Mutating a helical minibinder against a YdeI/OmpD-associated protein

The site posed a problem of mixed chemistry. Arginines and lysines lay among exposed aromatic and aliphatic side chains, so a binder had to cover nonpolar surface without leaving charged or polar groups short of partners. The target was a bacteriocin-protection, YdeI or OmpD-associated protein from Rhodobacterales, possibly a single domain of it. Every structure and binding effect described here was predicted by computation, not measured.

Target sequence: MTDIEVTSRDQLWEWLSTHFAQRDSVRLITWKAPHPQKYVSRDEVLDALIAHGWIDGRRFTIDEDRTAQLISPRKQQAWSKSYKGRAERLRQEGLMHPAGEASIKSSKASGLWNFFDDVDALIVPDDLSGELDLNKWEQLPPSYRRNVLRWIKIAKNPTTRQRRINKTVETTHAGKRMQQM

Starting binder sequence: QQEEMDFDEMFDQFLNQLMFAENELEEMMEGFEEGSEYSEEELMEAFGELEDFEEFMEYFFEYEKEYMQQQ

This is the structural model for those sequences.
């Protein structure tokens, strides 16, 4: 895995402008806010990635002064509301690279652009509603319900999905919420 | 004056990271089917980290903590 380090927004944009077609992920190293001459914020990273059809992944521990994050070309990844909003702002500001627009077009064609629309509207999927006491469920806060439905929906493995459904049913029927939601 | 990130925005970023991890797991599973040497333990650990809602929320709160430290 290749590491790259940037110390400015412009360095990151320049790197992406020349590497956007690369297939392999890289580990992006950035400096934290106590180093203002080298600091690149999370928002600046997300802007650059989305503009070039790339996506942020998991973070890595480096040291007290720096952080690392896996960055990758977007592949088969659904679009959440805030990522859509960021893409629209970038487009209105004239900052979208053609690769970023191609990525959005591909996502719309594949259904990944609208993947979360049903759960964000609090539509309960049939396999969950068949086991769930909807009266108890509907007493829960809307944001909690949305987050649980999203959590269930992102499970690609059917065994994982059923386990998340079972936990949701068990907790709801006991008159509880899953912790810290 | 400290500006808190909107909870929904932070949750969206965390969902993105989870989906990214799910795609990595899918690639590992495909490699396994093609004669990859991934151990059963490695596969179970990867899936186990994502299967429990309490672990899911622990990852989200750790993600939030690391995000704030990056700032």
């Amino acid at each position: 895995m290749t590491d790259i380090e940037v110390t400015s927004r412009d360095q990151l944009w320049e790197w992406l402008s020349t590497h956007f077609a690369q297939r392999d992920s890289v580990r992006l190293i950035t400096w934290k806010a106590p180093h203002p001459q080298k600091y690149v914020s999370r928002d600046e990273v997300l802007d650059a990635l989305i503009a070039h059809g790339w996506i942020d992944g998991r973070r890595f521990t480096i040291d007290e002064d720096r952080t690392a994050q896996l960055i990758s070309p977007r592949k088969q990844q659904a679009w959440s509301k805030s990522y859509k909003g960021r893409a629209e702002r970038l487009r209105q500001e004239g900052l979208m690279h053609p690769a970023g627009e191609a990525s959005i077009k591909s996502s719309k064609a594949s259904g990944l652009w609208n993947f979360f629309d049903d759960v964000d509207a609090l539509i309960v999927p049939d396999d969950l509603s068949g086991e769930l006491d909807l009266n108890k469920w509907e007493q829960l806060p809307p944001s909690y319900r949305r987050n649980v439905l999203r959590w269930i929906k992102i499970a690609k493995n059917p065994t994982t999905r059923q386990r998340r459904i079972n936990k949701t049913v068990e907790t709801t029927h006991a008159g509880k919420r899953m912790q810290q939601m | 004056q400290q500006e808190e990130m909107d909870f929904d925005e932070m949750f969206d970023q965390f969902l993105n990271q989870l989906m990214f991890a799910e795609n990595e797991l899918e690639e590992m599973m495909e490699g396994f089917e093609e004669g990859s040497e991934y151990s059963e333990e490695e596969l179970m650990e990867a899936f186990g980290e994502l299967e429990d809602f309490e672990e899911f929320m622990e990852y989200f709160f750790e993600y939030e903590k690391e995000y704030m430290q990056q700032q």

The 71-residue binder met the target with two helices. Each design was made from, and compared with, the best one so far, called the working design.

Design 1. Asp12Gln + Asn23Tyr changed two polar residues of the binder's first helix. Asp12 had hydrogen-bonded to target Lys81 and Ser82 and formed a salt bridge with Arg150; Asn23 had hydrogen-bonded to target Gln76, Gln77 and Lys156. The pair was predicted to destabilize the complex and was dropped. No reliable binding geometry emerged. Losing the charge or the compact amide could have been responsible.

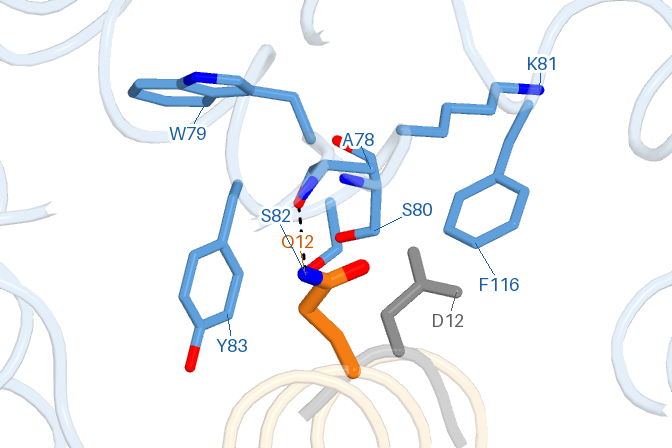
Asp12Gln is shown near target Ser80, Lys81 and Ser82, with the old side chain gray, the new one orange and target residues blue. The close-ups each come from a single predicted structure, whose polar contacts are dashed; the text follows the consensus of the predictions, so the two can differ.

Design 2. Asn16Leu + Glu22Thr + Tyr67Glu + Gln70Asp involved both helices. Asn16 had hydrogen-bonded to target Asp56, Gln77 and Tyr83, while Glu22 only grazed Ile154 and Lys156. Tyr67 had rested on target Arg42, and Gln70 had hydrogen-bonded to Ala33 and Arg59. Affinity was expected to fall, and the set was discarded. The binder could not be placed with confidence. Leucine's side chain cannot hydrogen-bond, a plausible cost, though any of the four mutations might have mattered.

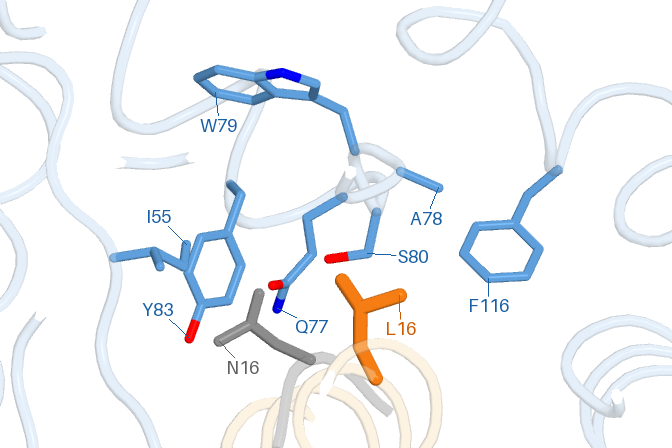
Asn16Leu, laid onto the earlier pose, is shown with target Ile55, Gln77 and Tyr83.

Design 3. In Gln13Asn + Glu27Ile, the original glutamine had hydrogen-bonded to target Arg42 and lain against Leu46 and Tyr83, and the glutamate had paired with target Lys75. These mutations were predicted to destabilize the complex, so the starting binder stayed. Its placement became uncertain in the mutant, perhaps through the shorter amide's reach or the missing charge.

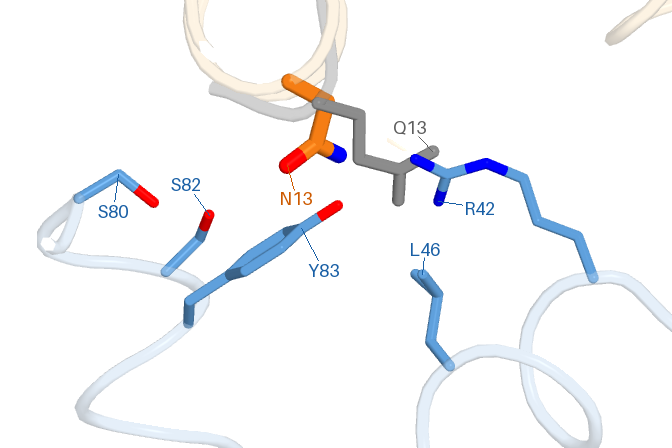
Gln13Asn is shown with target Arg42, Leu46 and Tyr83.

Design 4. Glu26Tyr replaced an acid that had formed a salt bridge with target Lys156. The mutation was expected to reduce affinity and was not kept. The model gave no trustworthy arrangement of the complex. Because this was the only change, it suggested that the lysine was better served by a carboxylate than by a neutral ring.

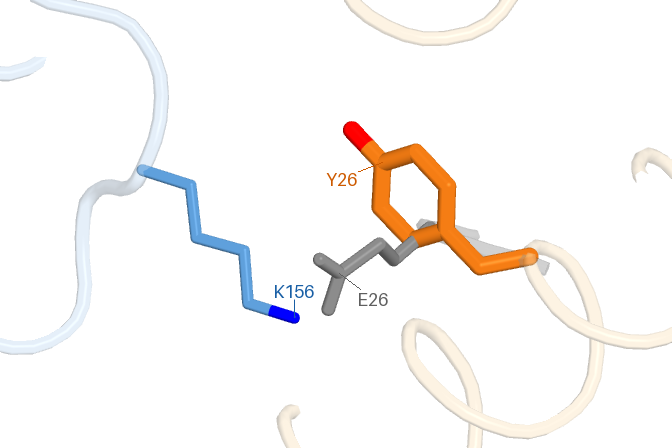
Glu26Tyr is shown beside target Lys156.

Design 5. Asn16Trp was tested alone, at the residue that had packed against target Ile55 and hydrogen-bonded to Asp56, Gln77 and Tyr83. A less stable complex was predicted, and asparagine stayed. No dependable pose was found. The indole was probably too bulky for this polar niche and, like leucine, unable to reproduce its hydrogen bonds.

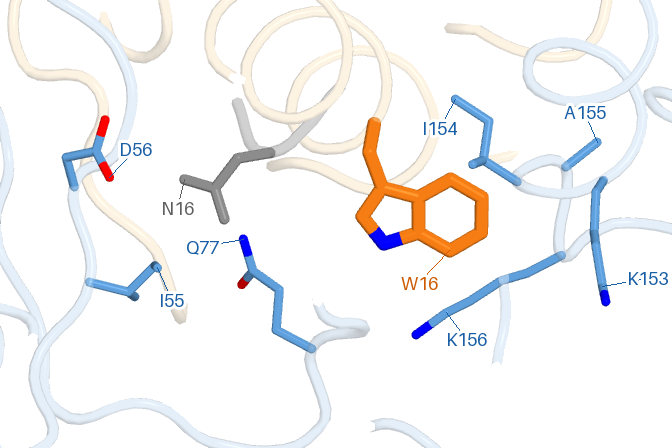
Asn16Trp, laid onto the earlier pose, is shown with target Ile55, Asp56, Gln77 and Ile154.

Design 6. Glu26Val + Phe61Tyr altered the partner of target Lys156 and a second-helix ring that had lain against target Gln180. The combination was expected to reduce affinity and was set aside. The binding geometry was again unresolved. Valine, like tyrosine in design 4, removed the charge at binder position 26, which might have sufficed; the added hydroxyl at 61 could not be judged separately.

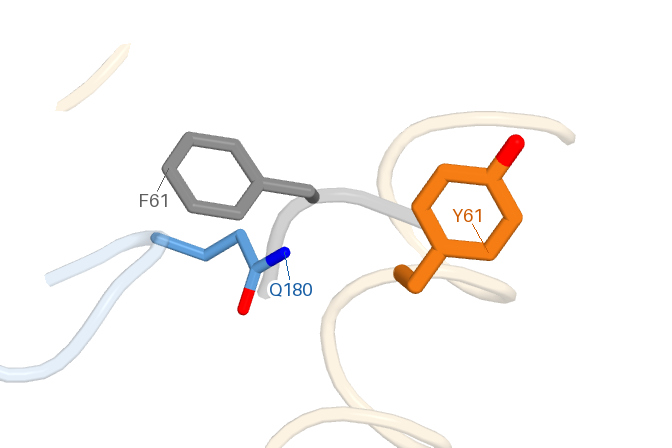
Phe61Tyr is shown beside target Gln180.

Design 7. Asp12Trp + Gln17Trp put two indoles on the first helix. Asp12 had engaged target Ser80, Lys81, Ser82 and Arg150, and Gln17 had packed against target Gly57. The prediction was a destabilized complex, leaving the working design unchanged. No convincing pose remained. Both replacements of Asp12 had removed its charge, consistent with a need for an acid there, but neither was tested alone.

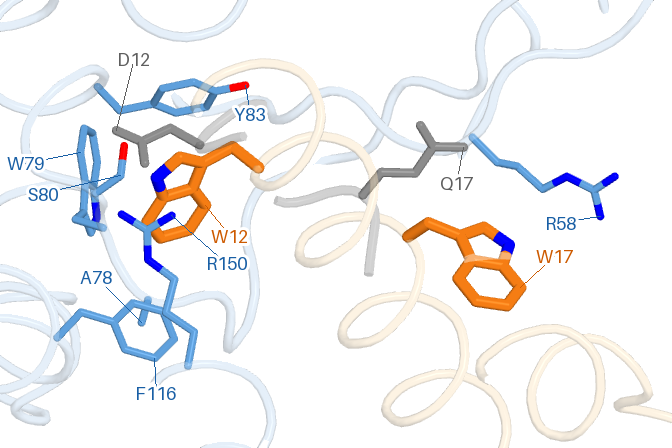
Asp12Trp + Gln17Trp is shown with target Arg58, Ser80, Tyr83 and Arg150.

Design 8. Phe47Tyr added a hydroxyl to a second-helix residue with no persistent target contact. It was predicted to stabilize the complex greatly, and this became the working design. Tyr47 made no lasting contact either, but the binder shifted. Binder Asp8 gained a hydrogen bond to target Ser143, Leu15 reached target Phe116, and Glu49 paired with target Arg58. Binder Phe53 left target Trp151 and Met178, and Leu50 lost its backbone bond to target Arg164. The effect was presumably indirect, perhaps through the packing of the binder's own helices; the contacts did not reveal how.

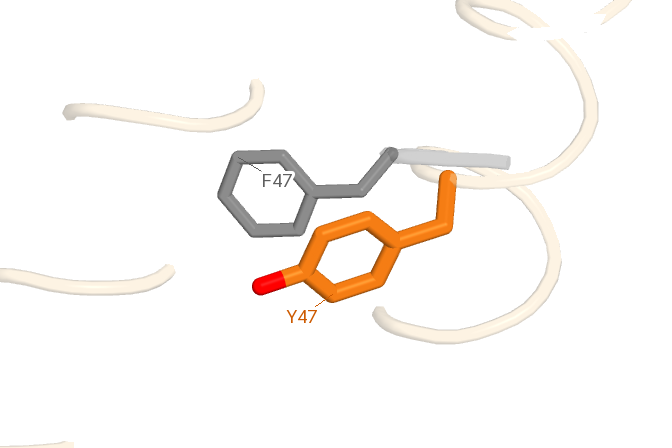
Phe47Tyr is shown with the old binder laid onto the new pose and no target residue close enough to draw.

Design 9. Glu54Arg reversed the charge of a residue that, in the shifted pose, had lain against target Trp151 and formed salt bridges with Arg163 and Arg164. A large loss of affinity was expected, so glutamate was retained. The new arginine packed on target Arg163 but brought positive charge close to both arginines, and binder Asp8 lost its bond to target Ser143. Trading attraction for repulsion was the likely cause.

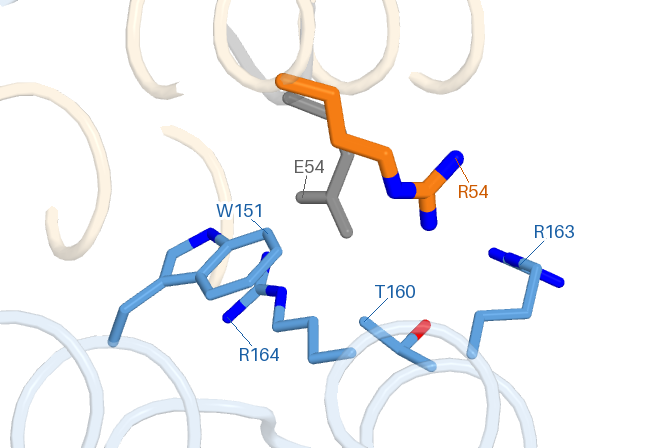
Glu54Arg is shown with target Trp151, Arg163 and Arg164.

Design 10. Lys65Leu changed a second-helix residue that had packed against target Leu140 and Tyr144. Leucine was predicted to stabilize the complex and was carried forward. It settled against target Pro141 and Tyr144, probably suiting that nonpolar patch better while removing a positive charge near a basic surface. Contacts along the first helix also changed: binder Asn16 gained a hydrogen bond to target Ser80, and Asp12 lost one to target Ser82.

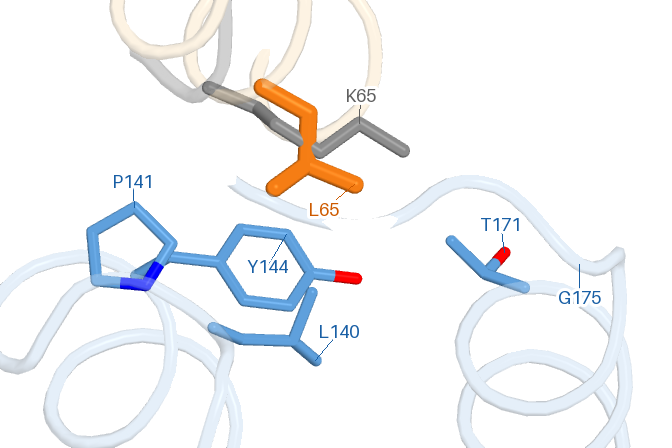
Lys65Leu is shown with target Leu140, Pro141 and Tyr144.

Design 11. Glu58Met replaced a side chain lying against target Trp151 and Lys167. Predicted affinity was essentially unchanged, and the mutation was not adopted. Methionine touched the same residues, although binder Asp12 lost its bond to the backbone of target Ser82. Position 58 seemed to contribute through packing more than charge.

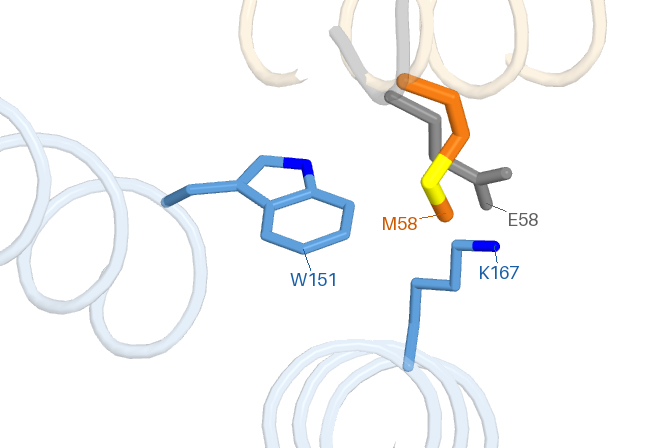
Glu58Met is shown with target Trp151 and Lys167.

Design 12. Phe61Leu + Met68Glu lay along the second helix. Phe61 by now sat against target Tyr144, Asn147, Val148 and Trp151, and Met68 against target Pro141. Together the mutations were expected to enhance affinity, and both entered the working design. Each new side chain kept its predecessor's neighbors. Hydrogen bonds formed from binder Asp8 to target Ser143 and from binder Glu64 to target Asn147, and binder Gln69 reached target Lys176. The smaller leucine may have let the helix seat better, or the added acid may have suited the basic target.

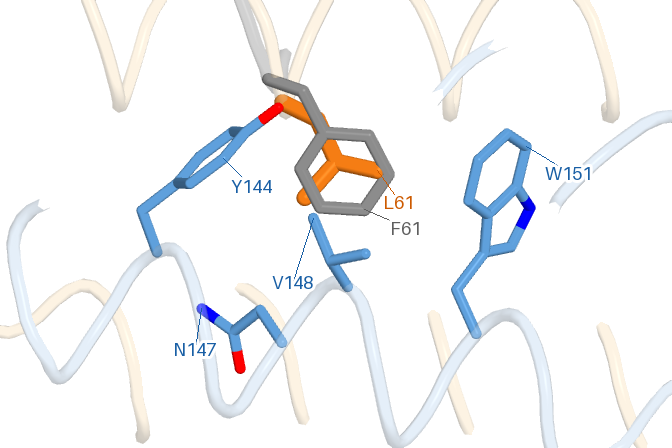
Phe61Leu is shown with target Tyr144, Asn147, Val148 and Trp151.

Design 13. Asn16Ser + Gln69Met changed an amide that had hydrogen-bonded to target Gln77 and Ser80, and another that had packed on target Pro141 and Lys176. The pair was predicted to leave stability about the same and was not kept. Ser16 bonded to target Asp56 and Gln77, and Met69 retained the glutamine's packing. Binder Asp12 regained its bond to target Ser82, while Glu24 lost a salt bridge to target Arg58. Serine apparently preserved enough of the polar network.

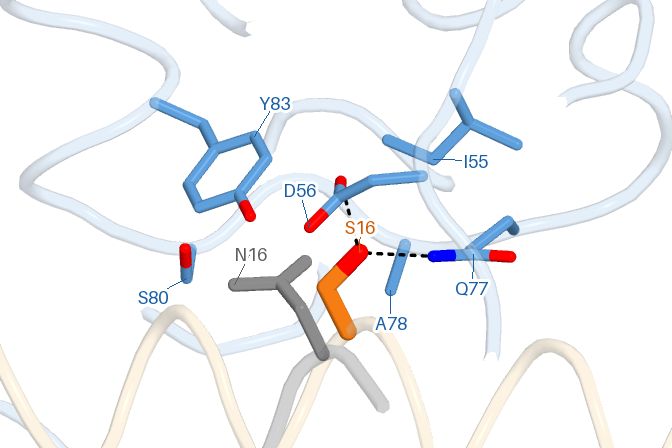
Asn16Ser is shown with target Asp56, Gln77, Ser80 and Tyr83.

Design 14. Gln17Glu + Ala21Ile + Glu54Asp + Glu62Gln spanned both helices. Gln17 had hydrogen-bonded to the backbone of target Gly57, and Ala21 had no regular partner. Glu54 had packed on target Trp151 and paired with Arg164; Glu62 had paired with target Lys167. The set was predicted to stabilize the complex and became the working design. Asp54 hydrogen-bonded to target Trp151 and bridged both Arg163 and Arg164. Glu17 packed on target Arg58, which Ile21 only brushed, and Gln62 gave up the salt bridge for a glancing contact with target Thr171. Binder Asp12 took over the salt bridge to target Arg150 from Asp8. The shorter acid at 54 was an appealing explanation, but no design isolated it.

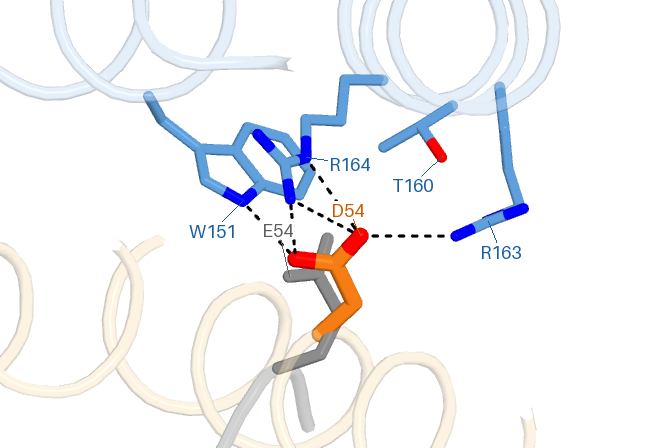
Glu54Asp is shown with target Trp151, Arg163 and Arg164.

Design 15. Gln69Met was tested alone, where glutamine had packed on target Pro141. No appreciable change in affinity was expected, and glutamine stayed. Methionine touched target Lys176 as well as Pro141, but extra contact near the end of the helix seemed to count for little.

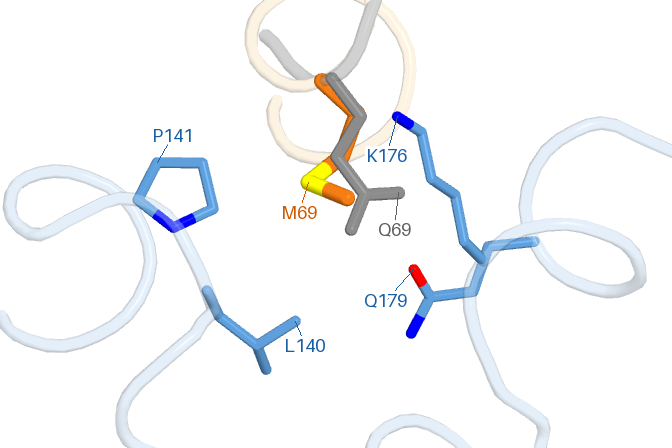
Gln69Met is shown with target Pro141 and Lys176.

Design 16. Asn16Ser was also tested alone, where asparagine had packed on target Ile55 and hydrogen-bonded to Asp56 and Tyr83. The complex was predicted to be about as stable as before, so the working design stood. Ser16 bonded to target Asp56 and, through its backbone, to Gln77, and packed on Tyr83. Binder Glu9 gained a salt bridge to target Arg86 but approached the like-charged Asp43. Either small polar residue appeared to fit, whereas leucine and tryptophan had been tried only in the starting binder.

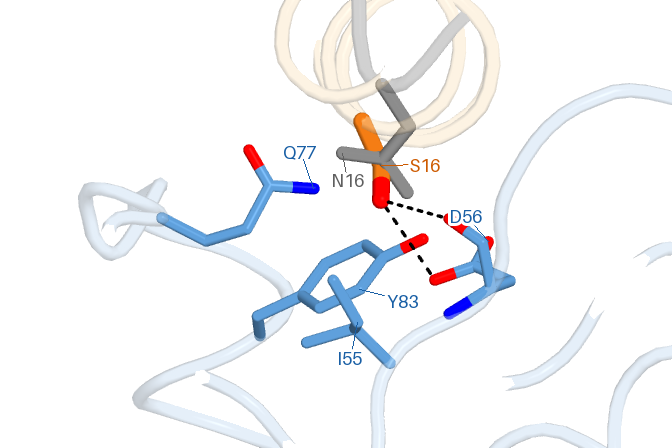
Asn16Ser is shown with target Ile55, Asp56, Gln77 and Tyr83.

Design 14 was the best overall, carrying Gln17Glu + Ala21Ile + Phe47Tyr + Glu54Asp + Phe61Leu + Glu62Gln + Lys65Leu + Met68Glu. Its interface was modelled with confidence, and its predicted affinity was far above that of the starting binder.

Final binder sequence: QQEEMDFDEMFDQFLNELMFIENELEEMMEGFEEGSEYSEEELMEAYGELEDFDEFMEYFLQYELEYEQQQ

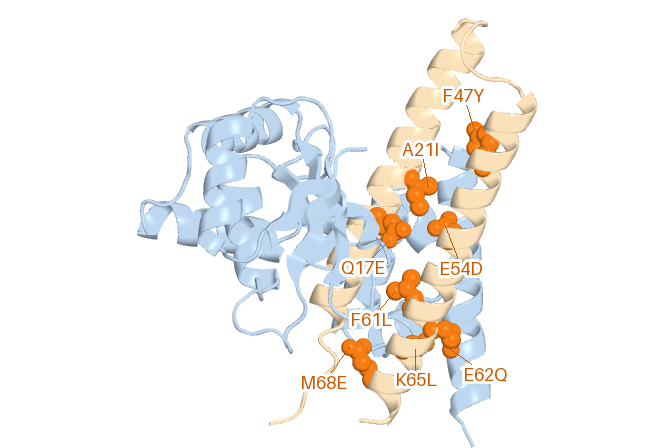
The whole final complex is shown with the target pale blue, the binder pale orange and side chains that differ from the start as orange spheres.

For this target, the predictions favored nonpolar packing bordered by acids. On the binder's first helix, Phe11, Leu15, Leu18 and Met19 covered the surface around target Arg150 and Ile154. On the second, Met57 and Leu61 met target Trp151, and leucine was preferred to lysine at 65, against target Pro141 and Tyr144. Tyrosine was strongly favored over phenylalanine at binder position 47, despite lying outside the interface.

The predictions also favored an acid at binder position 54, facing target Arg163 and Arg164, and at 26, facing Lys156. Binder Asp8 and Asp12 paired with target Arg146 and Arg150, and Glu64 and Glu68 hydrogen-bonded to target Ser143, though none of these was tested singly. Binder position 16 suited a small polar side chain near target Asp56, while 58 and 69 accepted methionine without benefit. The changes to avoid, by these predictions, were positive charge at 54, loss of the acid at 26 and probably at 12, and a bulky nonpolar group at 16.